# Mutating an antibody against a Phd/YefM antitoxin

Our target is a Phd/YefM family antitoxin from a type II toxin-antitoxin system.

Target sequence: MTSKTEINARLEFWREALKALRKAYLALLDGGVKSYTLKDRELTLLDMPSLMKEIKEAEQKVDELKALASGGSRRKAVAVIPRDW

Starting antibody Fv, with the heavy chain (HC) and light chain (LC) each numbered sequentially: VH: EVQLQESGPSLVKPSQTLSLTCSVTGDSDNGGVWSWIRKFPGNKLEYMGYITIDGFIEYHPSLKSRISITRDTSKNQHYLQLSSVTTEDTATYYCANYGQGYWGEGTLVTVSA VL: DIVLTQSPATLSVTPGDSVSLSCRASQSVDKDLHWYQQKSHESPRLLIKYVSQRLSGIPSRFSGSGSGTDFTLSINSVETEDFGMYFCQQRDDWPYTFGGGTKLEIK

Predicted structure:
Amino acid sequence: MTSKTEINARLEFWREALKALRKAYLALLDGGVKSYTLKDRELTLLDMPSLMKEIKEAEQKVDELKALASGGSRRKAVAVIPRDW
Amino acid sequence: EVQLQESGPSLVKPSQTLSLTCSVTGDSDNGGVWSWIRKFPGNKLEYMGYITIDGFIEYHPSLKSRISITRDTSKNQHYLQLSSVTTEDTATYYCANYGQGYWGEGTLVTVSA
Amino acid sequence: DIVLTQSPATLSVTPGDSVSLSCRASQSVDKDLHWYQQKSHESPRLLIKYVSQRLSGIPSRFSGSGSGTDFTLSINSVETEDFGMYFCQQRDDWPYTFGGGTKLEIK
């Protein structure tokens, strides 16, 4: 059984990852830059499909860990990407 | 040089769907992120959601069940639909580019019986 | 949701005064904090992005500072055209949020 402290630590990790991934995605699309450096990764518009996949995976992890942190034990049975990915 | 303009009805009855169009002119580059933002009476601003050229969409959690943001790149337009409106949805609605500061003129939508 | 608290709610000044507007976040927003101006009957106008980066065409009397949770917009020698509402915005985490605004008005 994963402790509440471990669940919250994993939740914080995935929340920070999600924030960083979204900033990279939006910065590349919104304008002005040919590349974006994310934790020593240099990302370009060519990386957008993998970046979008990473974002959706991070969203799923955050949702799962929020449920565990609130005392819920159920995993969502339905896909967590109802909005185009 | 990029210009955004909202259009749609200024009066909507409760329980109906509010539908607005944002038309983008000037720069022909369709890259970027298009947003809908509303300002309530009393100066409260709410970032309703955005859509990207790749079709990635985010909606404000409080609106998720009744909001739809879509785009038509051939017309250089994006759209807001907000269903089941109440008087609390009365606001000035803006379309905007996400991070470069281009805003439409805004359109006041009043929800009233 | 990240709450942005702006203070004061209203700031009454005479043209030529220098002022500071405060924005405090309920959690760190790093440097993803932006400032908008909205004059009566106009749309918001982005003044400063990423805490301190003025947009092209914004007068140098506007400056921004801060990081993390505490941010300041400074206007050195307010001009009559500066009166209106000022909003801070965070784009660090979804949903993106705005502060409640500071009204800058003539004394």

Every structure and outcome here is a model's prediction, plausible but not checked by experiment.

## CDR-H2 and the target's helices

We begin by altering the binder with F to M at HC position 56 and D to Q at LC position 92. Its predicted grip stays about as it was. HC M56 keeps the ring's contacts with target Y25 and I55 and adds R22 and L26. LC Q92 trades salt bridges with target K19 and K23 for a hydrogen bond to K23, while LC D93 pairs with K19, perhaps compensating. The starting design remains the template, our best so far.

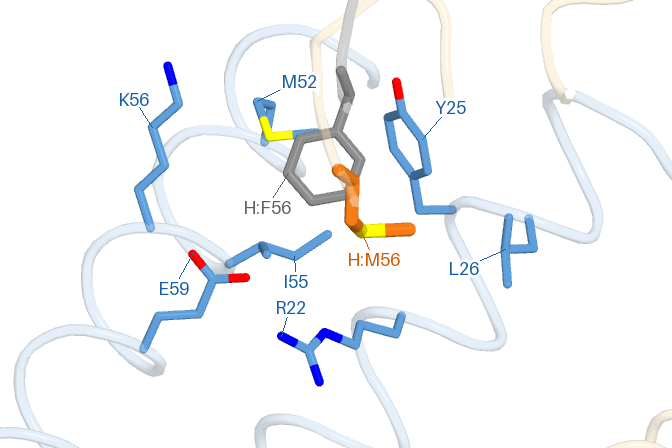
F to M at HC 56 near target R22, Y25, L26 and I55, with the old side chain gray, the new one orange and target residues blue. Dashes in these pictures mark polar contacts in a single prediction; the text goes by what most predictions agree on, which may be fewer bonds.

Here I to Y at HC 57, with E to W at HC 58, keeps predicted binding about steady. The pose shifts, and HC Y57 only grazes target I81 and R83. HC W58 gives up a salt bridge with target R22 but rests against that residue, and hydrogen-bonds to E59 where two acids used to sit close together. These trades may cancel, and we keep the template.

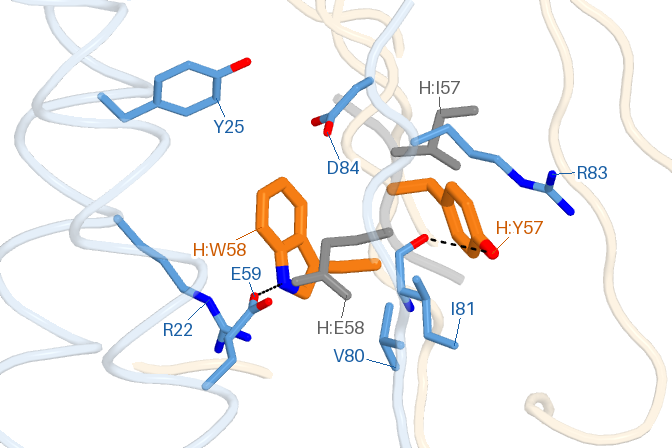
E to W at HC 58 and I to Y at HC 57, with target R22, E59, I81 and R83.

## Around target L26, L29 and D30

Following G to Y at HC 32 and V to H at HC 33, the modelled complex is less stable. HC Y32 merely brushes target L29, as the glycine did. HC H33 hydrogen-bonds to target D30 but loses the valine's packing against L26 and L29, probably a poor exchange on so hydrophobic a patch.

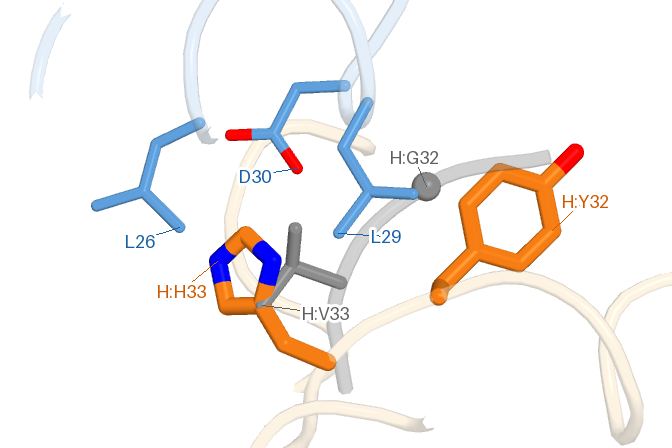
V to H at HC 33 and G to Y at HC 32, with target L26, L29 and D30.

Now we change Y to S at HC 50 and Y to W at HC 98, and the predicted grip loosens. HC W98 lies against target D30 just as the tyrosine did. The small HC S50, though, no longer reaches target L26, and the pose moves. That lost packing is the likelier culprit.

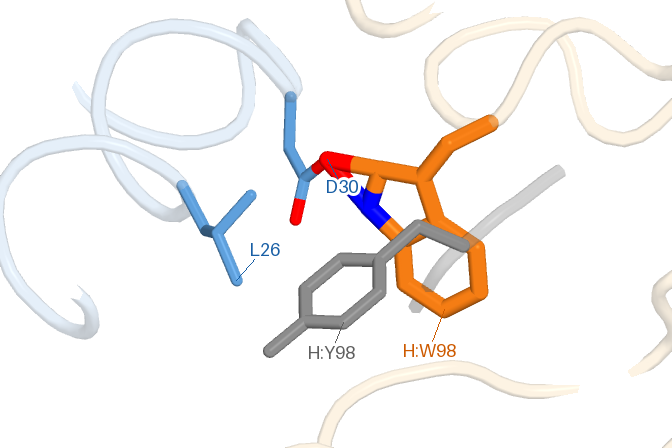
Y to W at HC 98, with target L26 and D30.

Pairing V to I at HC 33 with D to A at LC 93 leaves computed binding about level. Isoleucine, hydrophobic like valine, preserves the packing against target L26 and L29 and also reaches D30. LC A93 lets go of target K19. With no net gain, the template stands.

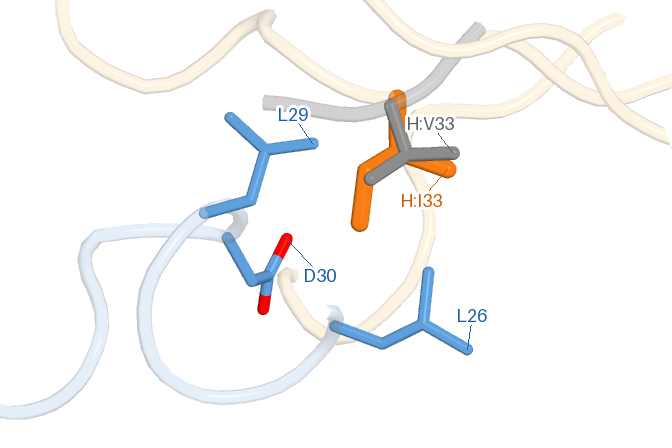
V to I at HC 33, with target L26, L29 and D30.

## CDR-L3 and the target's lysines

After G to Y at HC 99 and D to P at LC 92, the complex is predicted to be less stable. This mutant settles into no reliable pose, so we can only reason from the template. There, the backbone of HC G99 hydrogen-bonds to target D30, and LC D92 pairs with K19 and K23. Tyrosine may crowd the first site, and proline removes the charge from the second.

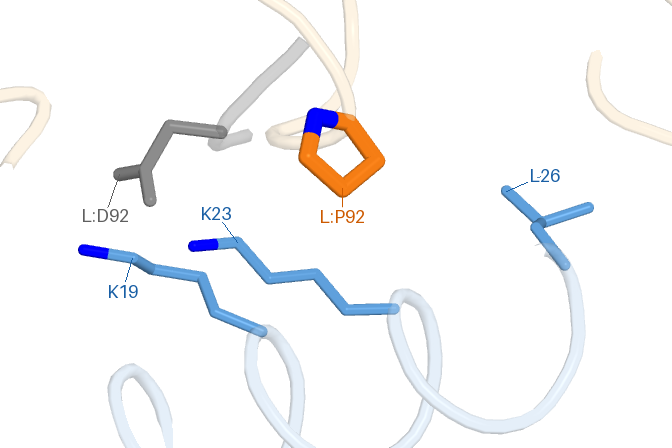
D to P at LC 92, laid onto the template's pose, with target K19, K23 and L26.

The next mutant carries G to R at HC 31 and D to E at LC 92. Its predicted hold is essentially unchanged. HC R31 makes a new contact with target L29. LC E92 keeps the salt bridge to target K23 while LC D93 takes over K19, so both lysines still have an acidic partner. We stay with the template.

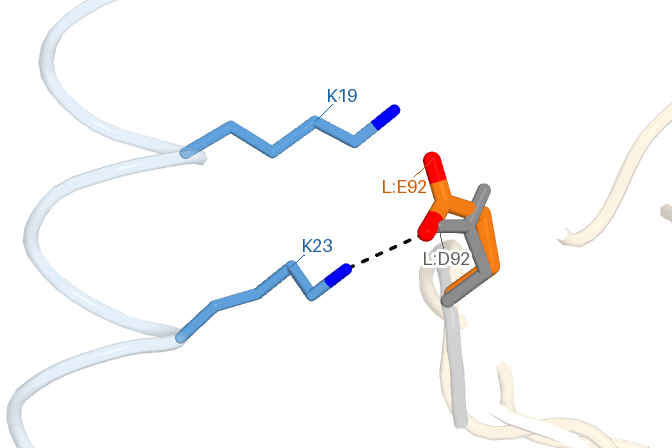
D to E at LC 92 near target K19 and K23, with the old binder laid onto the new pose.

Here F to D at HC 56, with D to S at LC 92, lowers predicted binding. No dependable pose emerges. An acid is presumably ill suited to the ring's place against target Y25 and I55, and serine cannot form salt bridges with the lysines. Either mutation could be responsible.

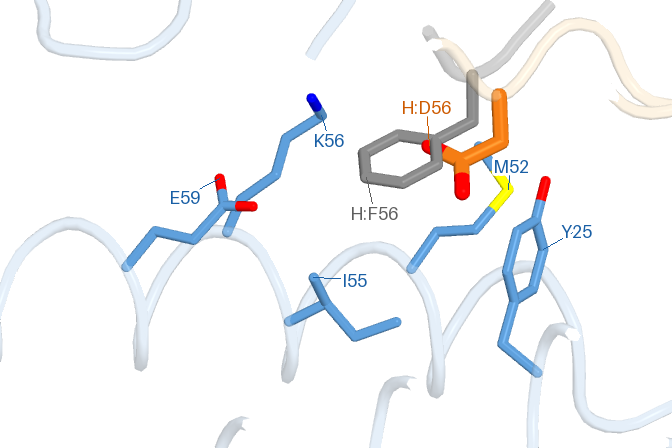
F to D at HC 56, laid onto the template's pose, with target Y25, M52, I55 and E59.

## The loops flanking target L26

Following G to K at HC 32 and Y to F at LC 96, the modelled complex is more stable. Where glycine hardly reached target L29, HC K32 lies against it and makes a backbone hydrogen bond to D30. LC F96 still meets target L26, without the hydroxyl, and LC D93 gains a salt bridge with R22. We cannot divide the credit, but both mutations go into the new template.

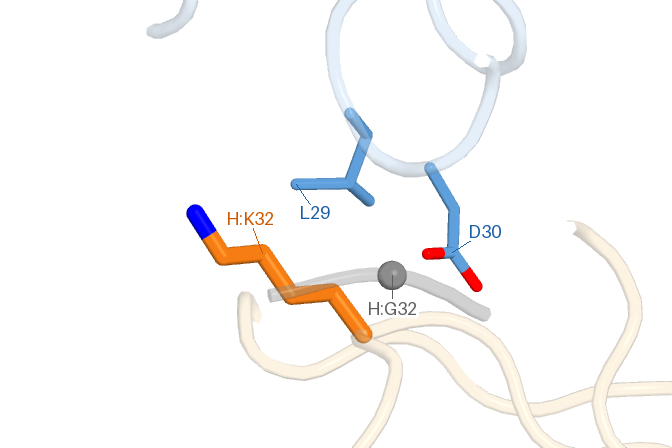
G to K at HC 32, with target L29 and D30.

We alter this template with T to I at HC 52 and R to Q at LC 91, and its predicted grip weakens. HC I52 adds packing against target L26 but has no hydroxyl to hydrogen-bond to Y25. LC Q91, like the arginine, makes only glancing contact. The pose shifts, and although new contacts form elsewhere, HC D54 loses target Y25 and M52. The polar contacts to Y25 may be worth more than the extra packing.

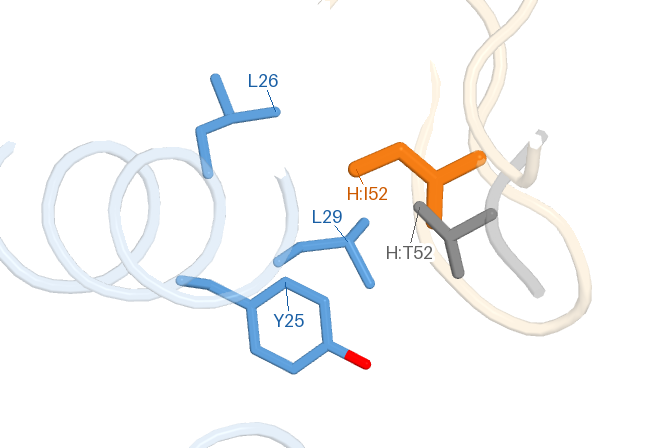
T to I at HC 52, with target Y25, L26 and L29.

## Facing target K19, R22 and K23

Combining I to K at HC 57 with D to Q at LC 92 reduces computed binding. Neither residue at HC 57 has a lasting target contact. LC Q92 again replaces its salt bridges with a hydrogen bond to target K23, and LC D93 loses its bridge to R22. Our first mutant tolerated this glutamine, but there LC D93 picked up K19, so the cost may depend on context.

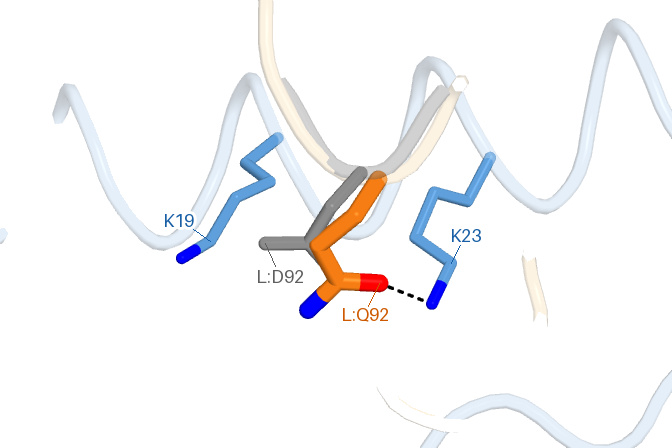
D to Q at LC 92, with target K19 and K23.

With E to D at HC 58 and D to E at LC 32, the complex is predicted to be more stable. HC D58 keeps both the salt bridge to target R22 and the awkward closeness to E59. LC E32 rests against target K23, where the aspartate formed a salt bridge. These contacts do not explain the gain. Both mutations are carried forward into the template.

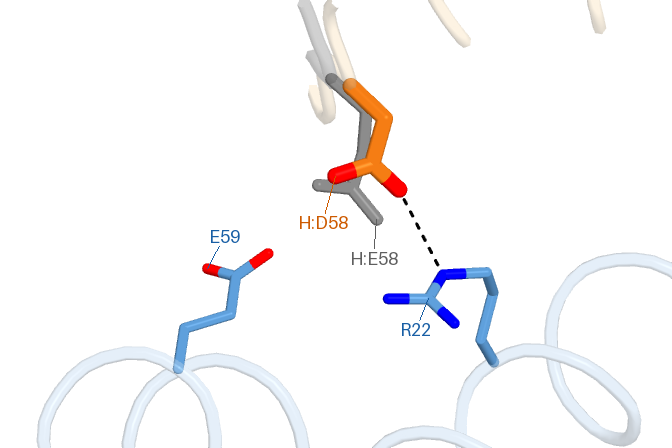
E to D at HC 58, with target R22 and E59.

## The central patch and its rim

Next come Y to W at HC 50 and T to I at HC 52. The predicted grip loosens sharply. HC W50 still meets target L26, and HC I52 reaches M52 but again forfeits the hydrogen bond to Y25. Meanwhile HC K32 leaves target L29, and both it and HC V33 lose their backbone hydrogen bonds to D30. The added bulk may be prying CDR-H1 away.

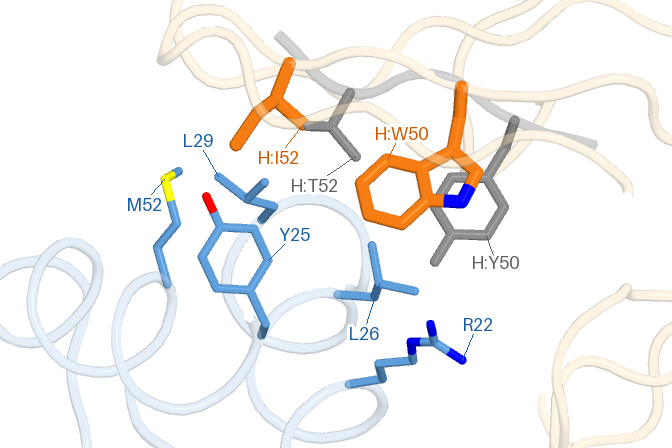
T to I at HC 52 and Y to W at HC 50, with target Y25, L26, L29 and M52.

Here N to G at HC 97, with E to G at LC 32, lowers predicted binding. HC N97 only skimmed target D30, while LC E32 lay against K23, and neither glycine holds a contact. HC F56 also slips off target M52. Lost contact and floppier loops could both contribute.

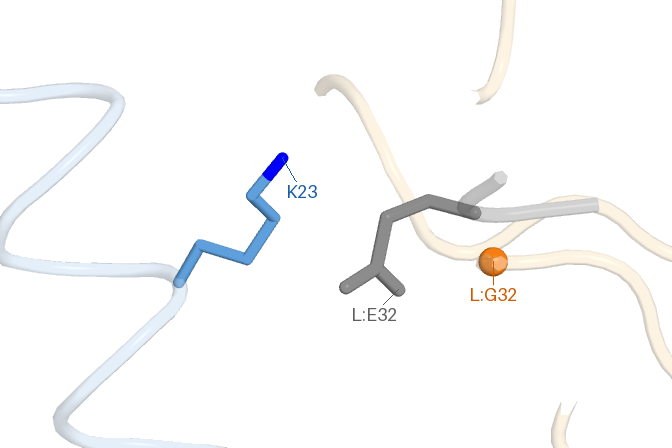
E to G at LC 32, with target K23.

Following Y to L at HC 50 and W to M at LC 94, the modelled complex is less stable. LC M94 keeps the tryptophan's contact with target R22. But HC L50, though hydrophobic, fails to hold target L26, and neighbouring CDR-H2 residues lose contacts with Y25, L29 and M52. HC 50 seems to need the right shape as well as the right chemistry.

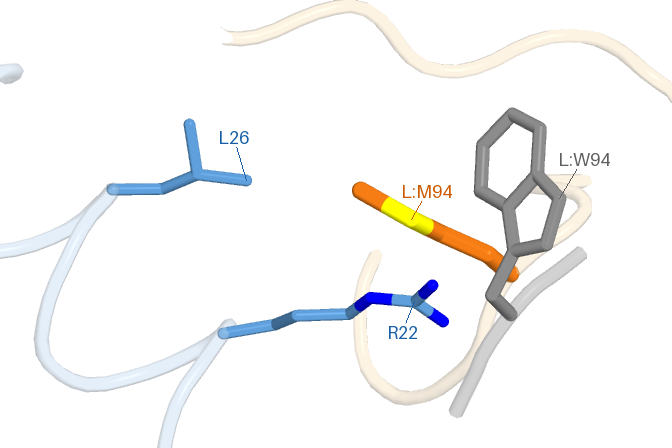
W to M at LC 94, with target R22 and L26.

The binder now takes Y to A at HC 50 and D to F at LC 92. Its predicted hold is far weaker, and there is no trustworthy pose to inspect. Alanine removes the ring that met target L26, and phenylalanine replaces the acid serving K19 and K23, so the mutant probably loses two anchors at once.

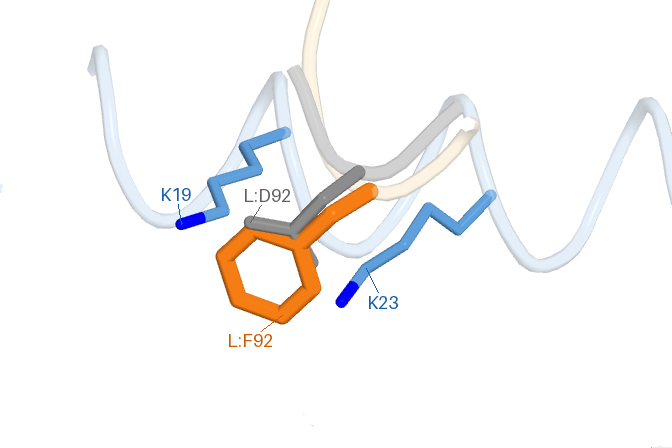
D to F at LC 92, laid onto the template's pose, with target K19 and K23.

## CDR-H2 beside target Y25 and R22

Here D to H at HC 54, with D to Q at HC 58, raises predicted binding. HC H54 keeps the hydrogen bond to target Y25 and the contact with M52, and its ring adds packing against Y25 and L29. HC Q58 trades its salt bridge for packing against target R22 and no longer puts a negative charge near E59, while LC W94 leaves R22. Better packing and relieved repulsion may both help, and we keep both mutations.

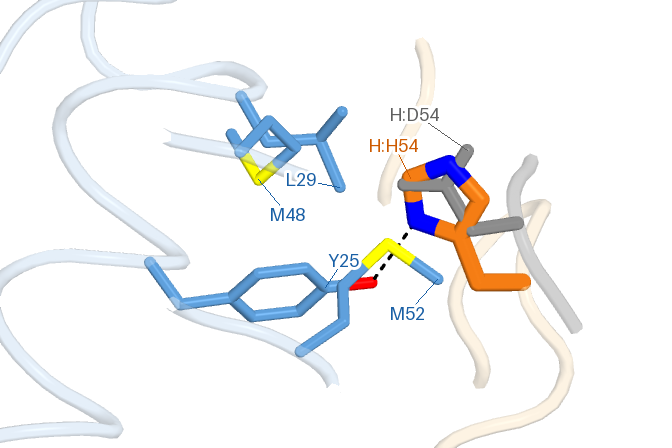
D to H at HC 54, with target Y25, L29, M48 and M52.

## What this target wants

That mutant is our best overall, with far stronger predicted binding than the start. It carries HC K32, HC H54, HC Q58, LC E32 and LC F96.

Final sequence: VH: EVQLQESGPSLVKPSQTLSLTCSVTGDSDNGKVWSWIRKFPGNKLEYMGYITIHGFIQYHPSLKSRISITRDTSKNQHYLQLSSVTTEDTATYYCANYGQGYWGEGTLVTVSA VL: DIVLTQSPATLSVTPGDSVSLSCRASQSVDKELHWYQQKSHESPRLLIKYVSQRLSGIPSRFSGSGSGTDFTLSINSVETEDFGMYFCQQRDDWPFTFGGGTKLEIK

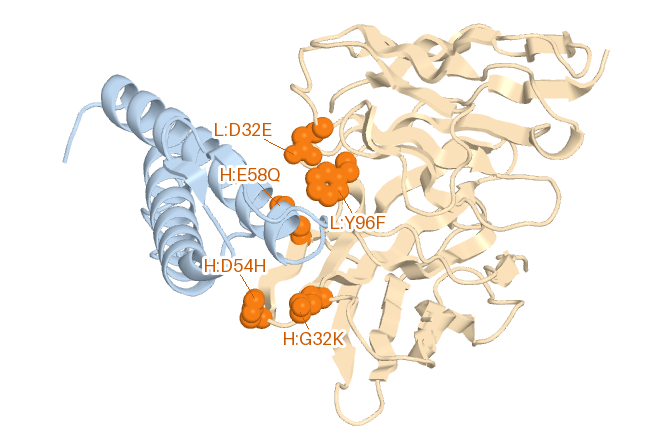
The whole final complex, with the target pale blue, the binder pale orange and side chains that differ from the start as orange spheres.

So what do the predictions favor? Mutations always came in pairs, so each preference is an inference. Target L26 and L29 call for well-fitted packing: a branched hydrophobic residue at HC 33, phenylalanine at LC 96, and tyrosine at HC 50, where every replacement, larger or smaller, belonged to a poorer mutant.

Target Y25 suits side chains that both pack and hydrogen-bond, like HC T52 and HC H54, with a hydrophobic residue at HC 56 extending toward I55. Target D30 takes backbone hydrogen bonds from CDR-H1, where lysine at HC 32 also covers L29.

On the basic side, the predictions favor an acid at LC 92 for target K19 and K23, supported by LC E32. HC 58 needs no charge, and glutamine there meets target R22 without repelling E59.

They argue against isoleucine at HC 52, histidine at HC 33, an acid at HC 56, glycine at LC 32, and changes that leave the target's lysines without acidic partners.